Biochemist: This site on Corynebacterium thioredoxin mixes hydrophobic side chains with polar groups and loop backbone. How does an antibody Fv cover the former while finding hydrogen-bond partners for the latter? Numbering runs sequentially along each chain.

The target is: MAESVTVTQDTFRSSVIDAGRPVIVDFWASWCGPCRQMEPVLDSIAEDYDGRVTVAKVNVDEERLLASMYQIMSIPALLVFKDGHKVAELHGKQSRAALAETLDALV

The starting Fv is: VH: QVQLQESGPGLVKPSQTLSLTCSFSGFSASDVDFIVGWIRQPSGKGLEWLAHINWADFKNYNPSLKSRLTISKDTSKNQVSLKITSVTAADTAVYFCAHFQRFFGSIAYWGQGTLVTVSS VL: DIQMTQSTSSLSASVGDRVTITCRASQSISSYLNWYQQKPGKAVKLLIYYASSLQSGVPSRFSGSGSGTDYTLTISSLQQEDFATYFCQQTLQKPFTFGQGTKLEIK

Predicted starting complex, target first:
């Protein structure tokens, strides 16, 4: 079963910027109800896009520098990187269909 | 005590560049939670977000104005500046400097505002 | 862009009245909605953040409610100092946008 990758300040470059395929980065926190509701949707994406898209997770309470650097002011926030560049930004709870539409345009 | 104070020209002629400076105290531009930006209000009208900048120099601009806006900060002077090029009468407004909170994007600290009039 | 509509531009009320000001977003904003008070000659004051959280130092007669697209600011018993213009603001996504304001006047 393909799983999301937990990313920290120290691993962000290697796991997201220098990744060899698109990465969708989920900025979340344990106190965020909509973030928890997104978990099954993101698990489905990780499985269905295995080999084509990596799903990464950043806890905004543990990774304050990353959250601040990307100015994450609302969560869940889903930032999509391709070839080391942010190419999409989705805020709030997202449907599976909306995520698939965004990701299908990039693979 | 958090304070922000805008400084601006008062009067600017059309087609010129409007330059604004925000001097602040009670927090540092090096703070990881630092986010300062600009909001304007034309006379008798609503508020319009223009831009903000964080501690790492990441900048966000209102897309409708992006080609004319430049935001910058000087960490050593505790200042944030905004430039608006090619101004017209539509740029006449009160300009506010504001400190945005990291979460929820709320603005607990506003400057008093400075009026800029664009007139021949 | 997310449009914020305050359908009432001006509202007249008397001291002691219960006052309700509404704000509607063009799409769900997941409670990323803030309320501000503006008086001539004074700094803008944050009243409510995240739809219903009362800012420190704001009197308890102010409250916020709502979800999805429809949000409400309530003043339970209007005081002399509450005559001002009130703005809502969404911060789910950029550009951050404000309602046009509701001016609360003395009847």
């Amino acid at each position: 079963m393909a799983e999301s990758v937990t990313v920290t300040q120290d691993t962000f470059r290697s796991s997201v910027i220098d990744a060899g395929r698109p990465v969708i980065v989920d900025f979340w926190a344990s106190w965020c109800g909509p973030c928890r509701q997104m978990e099954p949707v993101l698990d489905s994406i990780a499985e269905d896009y295995d080999g084509r898209v990596t799903v990464a997770k950043v806890n905004v309470d543990e990774e304050r520098l990353l959250a601040s650097m990307y100015q994450i002011m609302s969560i869940p926030a889903l930032l999509v990187f391709k070839d080391g560049h942010k190419v999409a930004e989705l805020h709030g709870k997202q449907s599976r269909a909306a995520l698939a539409e965004t990701l299908d345009a990039l693979v | 005590q958090v304070q922000l104070q805008e400084s601006g020209p008062g009067l600017v002629k059309p087609s010129q560049t409007l330059s604004l400076t925000c001097s602040f105290s009670g927090f540092s531009a090096s703070d990881v939670d630092f986010i300062v930006g600009w909001i304007r209000q034309p006379s008798g009208k609503g508020l319009e977000w223009l831009a903000h900048i964080n501690w790492a120099d990441f900048k966000n601009y209102n897309p409708s104005l992006k080609s004319r806006l430049t935001i910058s900060k000087d960490t050593s002077k505790n200042q944030v500046s905004l430039k608006i090029t090619s101004v017209t009468a539509a740029d006449t407004a009160v300009y506010f400097c504001a400190h945005f909170q990291r979460f929820f994007g709320s603005i607990a600290y506003w400057g008093q505002g400075t009026l800029v009039t664009v007139s021949s | 862009d997310i449009q914020m509509t305050q359908s009432t531009s001006s509202l007249s009320a008397s001291v002691g009245d219960r006052v309700t000001i509404t704000c509607r977003a063009s799409q769900s904003i997941s409670s990323y909605l803030n309320w501000y008070q503006q008086k001539p000659g004074k700094a803008v004051k944050l009243l409510i953040y995240y739809a219903s959280s009362l800012q420190s130092g704001v009197p308890s007669r102010f409250s916020g409610s709502g979800s999805g697209t429809d949000y409400t600011l309530t003043i339970s018993s209007l005081q002399q100092e509450d005559f001002a213009t009130y703005f809502c603001q969404q911060t789910l996504q950029k550009p951050f946008t404000f309602g046009q304001g509701t001016k609360l006047e003395i009847k």

Structural biologist: All structures and outcomes here are computed, not measured in an assay. Initially, heavy-chain CDR-H1 and CDR-H2 meet the helix carrying target R64 to M69, while CDR-H3 and the light chain meet the loop around target M73.

Biochemist: What comes of heavy-chain F to V at position 58, with light-chain T to I at position 91?

Structural biologist: The pair is predicted to be neutral, so the starting design remains the incumbent, our best so far. In CDR-H2, valine preserves the packing against target M69 and Q71 and the backbone hydrogen bond to Q71. Either light-chain residue only grazes target S74.

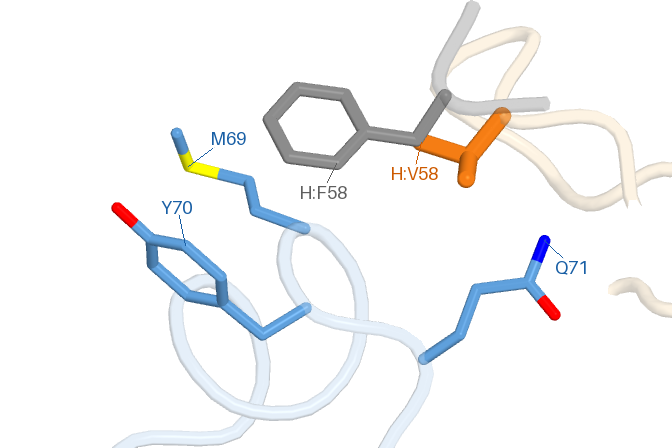
Heavy-chain F to V at position 58, with the old side chain gray, the new one orange, and target M69, Y70 and Q71 blue. In every panel, a dashed line is a polar contact in that particular model; the description keeps to bonds found in a majority of the models.

Biochemist: And F to Y at both heavy-chain position 104 and light-chain position 96?

Structural biologist: That is expected to hurt. Heavy-chain F104 shares a backbone hydrogen bond with target M73, which light-chain F96 rests against. Added hydroxyls may suit that environment poorly, but the variant has no reliable pose to inspect.

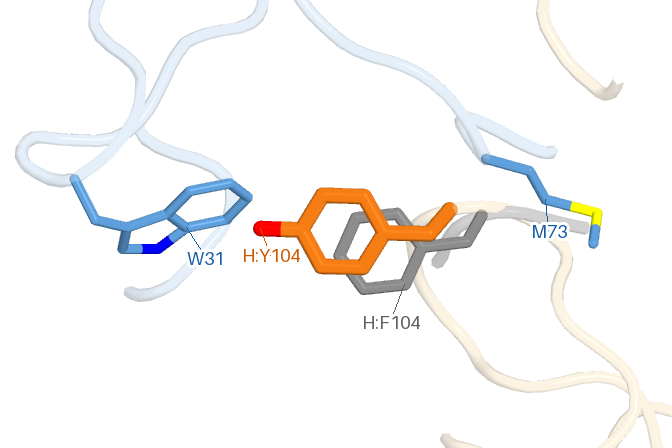
Heavy-chain F to Y at position 104, beside target W31 and M73.

Biochemist: What about heavy-chain F to R at position 58?

Structural biologist: The modelled interface improves, and this becomes the incumbent. Arginine still lies against target M69 and Q71, exchanging the hydrogen bond to Q71 for one to the M69 backbone. Its long stem and hydrogen-donating tip plausibly suit this partly polar patch.

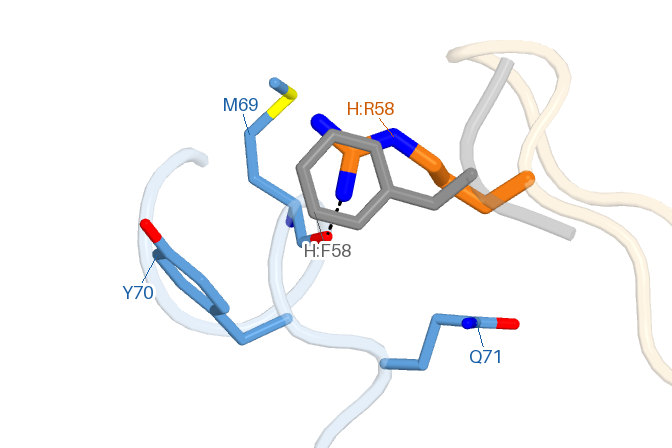
Heavy-chain F to R at position 58, beside target M69, Y70 and Q71.

Biochemist: How does heavy-chain R to H at position 102 fare?

Structural biologist: It is predicted to be strongly deleterious. This CDR-H3 arginine hydrogen-bonds to the target V60 backbone and leans on target R64 despite their like charges. Histidine may lack the reach, though no trustworthy pose emerges to confirm that.

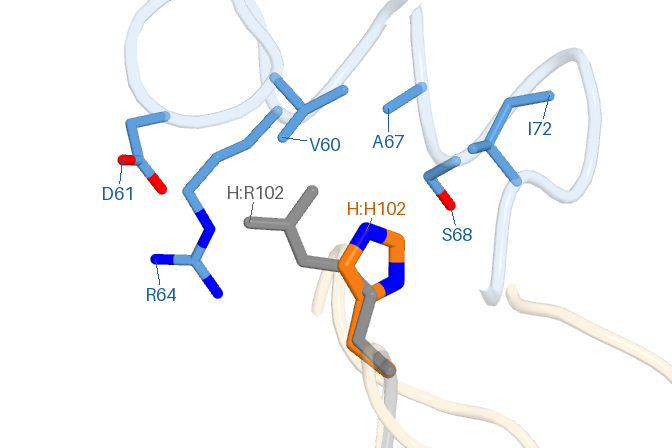
Heavy-chain R to H at position 102, near target V60, D61 and R64.

Biochemist: Take heavy-chain W to V at position 55, with light-chain Y to E at position 32.

Structural biologist: Together they are predicted to be harmless, but are not kept. Valine gives up tryptophan's packing along target L65, S68 and M69 and its hydrogen bond to S68. Glutamate bonds to target S74 instead of the I75 backbone, and several CDR-L3 contacts vanish. A new salt bridge between heavy-chain R102 and target D61 may compensate.

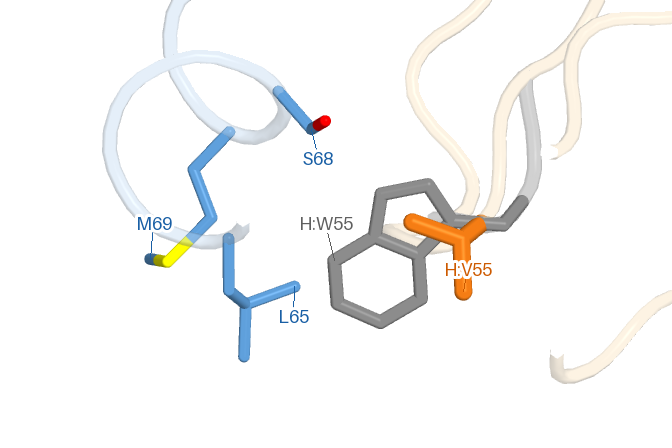
Heavy-chain W to V at position 55, beside target L65, S68 and M69.

Biochemist: Suppose the heavy chain takes D to W at position 33 and W to N at position 55?

Structural biologist: That variant is far inferior by the score. It removes both the CDR-H1 aspartate that pairs with target R64 and the ring covering the helix. Without a dependable pose, I cannot divide the blame.

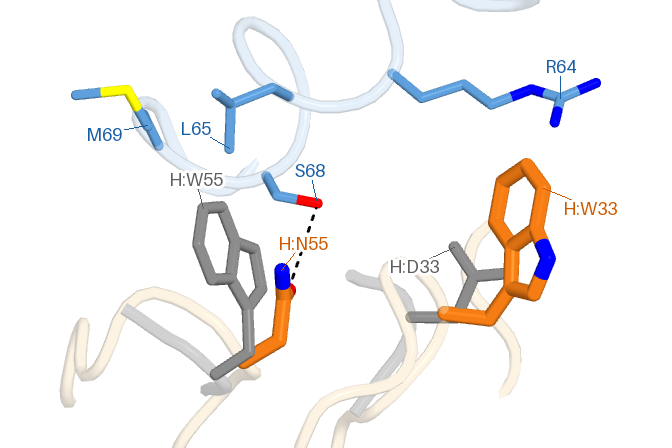
Heavy-chain D to W at position 33 and W to N at position 55, near target R64, L65, S68 and M69.

Biochemist: And heavy-chain F to A at position 104?

Structural biologist: It is predicted to be neutral, and the incumbent stands. The ring's contact with target W31 goes, along with some neighboring CDR-H3 packing, but the backbone bond to target M73 survives. The main chain apparently matters more here than the ring.

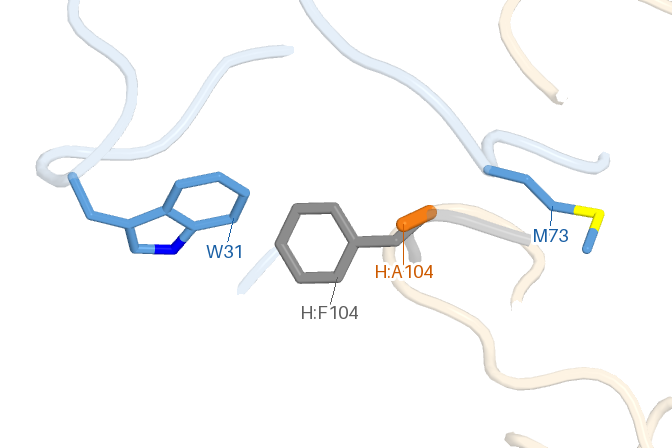
Heavy-chain F to A at position 104, beside target W31 and M73.

Biochemist: What does light-chain L to I at position 92 do?

Structural biologist: It is expected neither to help nor to hurt, so leucine stays. This CDR-L3 residue keeps its backbone hydrogen bond to target S74 and loses contact with target H91, which seems dispensable.

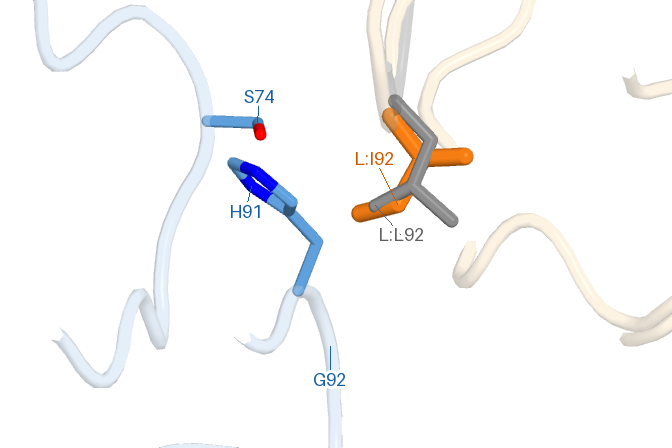
Light-chain L to I at position 92, near target S74, H91 and G92.

Biochemist: How about light-chain S to D at position 30, with T to S at position 91 of the same chain?

Structural biologist: The pair is predicted to be beneficial, and both are carried forward. In CDR-L1, serine only skims target G92 and K93, whereas aspartate hydrogen-bonds to the K93 backbone. Light-chain position 91 remains at the margin of contact. The new bond is a plausible cause, but neither substitution is tested alone.

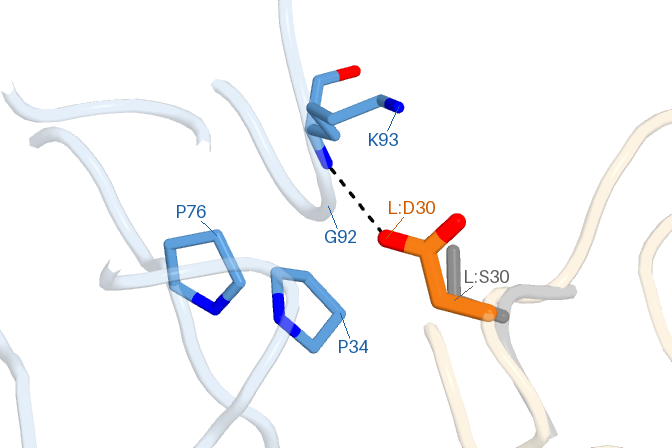
Light-chain S to D at position 30, near target P34, P76, G92 and K93.

Biochemist: What of heavy-chain D to W at position 33 by itself?

Structural biologist: The modelled interface deteriorates. Tryptophan spreads over target R64, A67 and S68, but the salt bridge to R64 disappears, as does the bond from heavy-chain W55 to target S68. Extra packing seems a poor exchange for charge pairing.

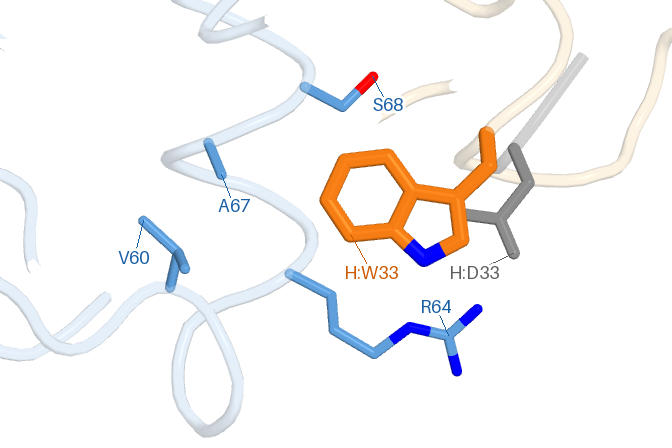
Heavy-chain D to W at position 33, beside target R64, A67 and S68.

Biochemist: And light-chain L to S at position 92?

Structural biologist: This is predicted to be harmful. Like isoleucine, serine keeps the bond to target S74 and loses target H91, so the contacts do not explain the difference. Hydrophobic bulk may support the antibody loop.

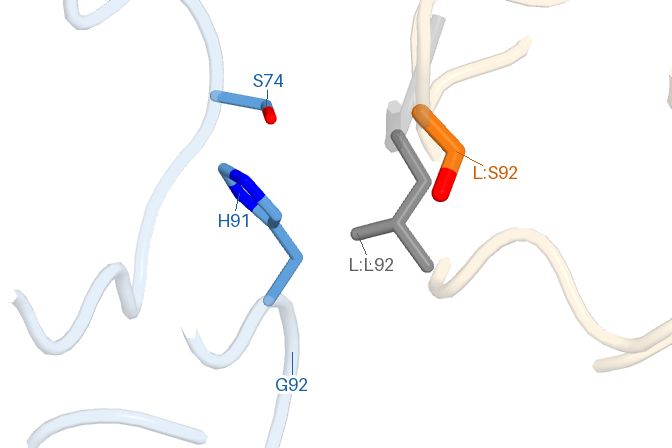
Light-chain L to S at position 92, near target S74, H91 and G92.

Biochemist: What happens with light-chain Y to P at position 32?

Structural biologist: The modelled interface improves greatly, giving a new incumbent. Proline stays against target S74 but loses tyrosine's packing and hydrogen bond at target I75. Meanwhile, heavy-chain F100 and R102 gain contact with target M73, and heavy-chain F103 with target W31, while some helix contacts lapse. Perhaps a compact, rigid residue in CDR-L1 lets CDR-H3 settle more closely.

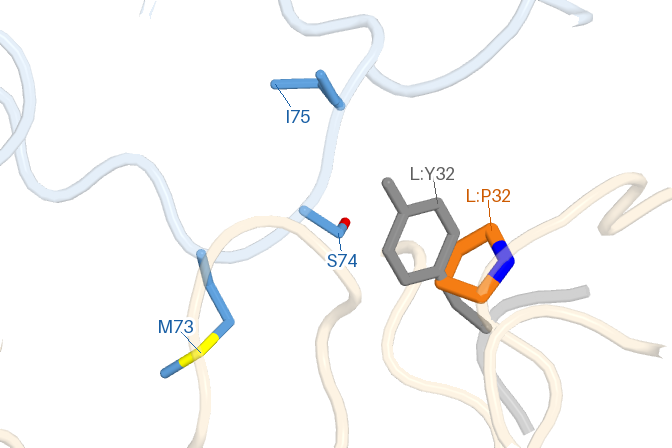
Light-chain Y to P at position 32, beside target M73, S74 and I75.

Biochemist: Consider heavy-chain D to P at position 33, with heavy-chain G to S at position 105.

Structural biologist: That is expected to hurt badly, and no credible pose results. Proline cannot form the salt bridge to target R64, and serine might crowd the spot where glycine bonds backbone to backbone with target M73. Either could be responsible.

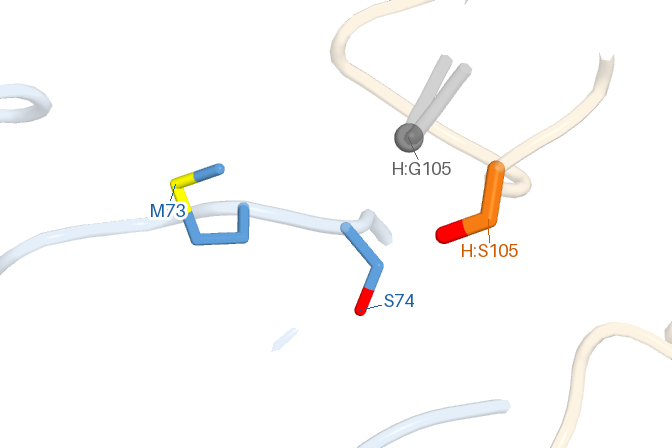
Heavy-chain G to S at position 105, beside target M73 and S74.

Biochemist: What about R to F at both heavy-chain positions 58 and 102?

Structural biologist: The variant is inferior by the score. Heavy-chain F58 touches target M69 as well as Q71. Heavy-chain F102 lies against target R64 and S68, but loses arginine's hydrogen bonds to both and its contact with M73. Those losses may outweigh relief of the charge repulsion, although the other substitution also undoes an earlier gain.

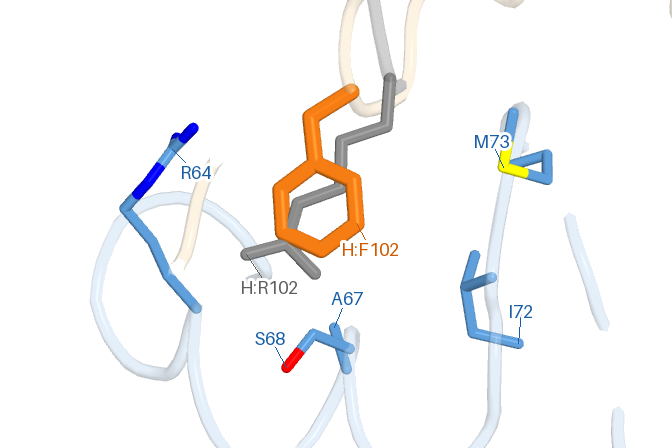
Heavy-chain R to F at position 102, near target R64, S68 and M73.

Biochemist: And heavy-chain W to G at position 55, with light-chain P to Y at position 32?

Structural biologist: These are predicted to be deleterious together. Glycine has no lasting contact with the helix that tryptophan covers. Tyrosine recovers its bond to the target I75 backbone, while heavy-chain R102 stops packing against target S68 and M73. Losing proline could suffice, so glycine's share is uncertain.

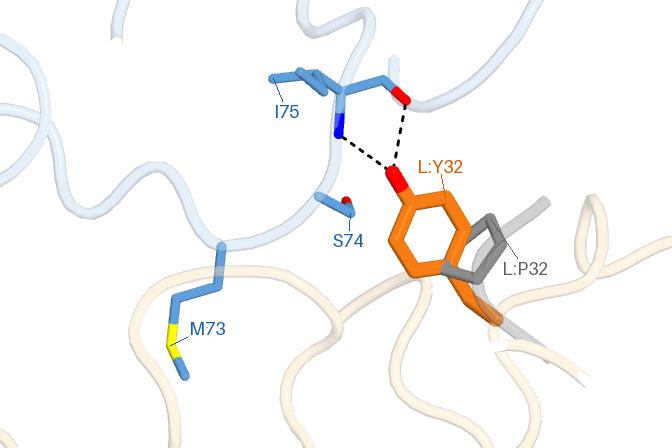
Light-chain P to Y at position 32, beside target M73, S74 and I75.

Biochemist: Which design comes out best overall?

Structural biologist: The one with heavy-chain R58 and light-chain D30, P32 and S91, which is far superior to the start by the score.

Its sequence is: VH: QVQLQESGPGLVKPSQTLSLTCSFSGFSASDVDFIVGWIRQPSGKGLEWLAHINWADRKNYNPSLKSRLTISKDTSKNQVSLKITSVTAADTAVYFCAHFQRFFGSIAYWGQGTLVTVSS VL: DIQMTQSTSSLSASVGDRVTITCRASQSIDSPLNWYQQKPGKAVKLLIYYASSLQSGVPSRFSGSGSGTDYTLTISSLQQEDFATYFCQQSLQKPFTFGQGTKLEIK

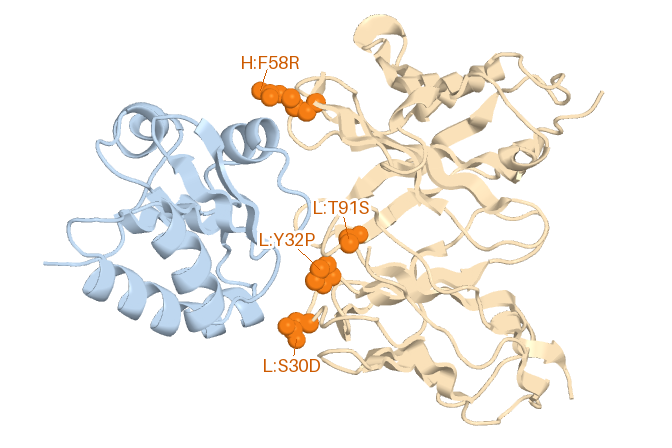
The whole final complex, with the target pale blue, the binder pale orange, and side chains that differ from the start as orange spheres.

Biochemist: So what does this target want from a binder?

Structural biologist: The predictions favor surrounding target M73 with heavy-chain I35, H52, F100 and R102 and light-chain F96, while heavy-chain F103 and G105 bond to its backbone. Heavy-chain F103 also covers target W31, V60 and I75. Along the helix, they favor an acid at heavy-chain position 33 for target R64, and arginines at heavy-chain positions 58 and 102. In the light chain, they favor proline at position 32, a bulky aliphatic residue at 92, and D30 with S91, although the hydrogen bonds first gained by light-chain D30 and heavy-chain R58 do not persist in the final model.

They disfavor trading the salt bridge for bulk, histidine at heavy-chain position 102, serine at light-chain position 92, and the paired tyrosines near target M73.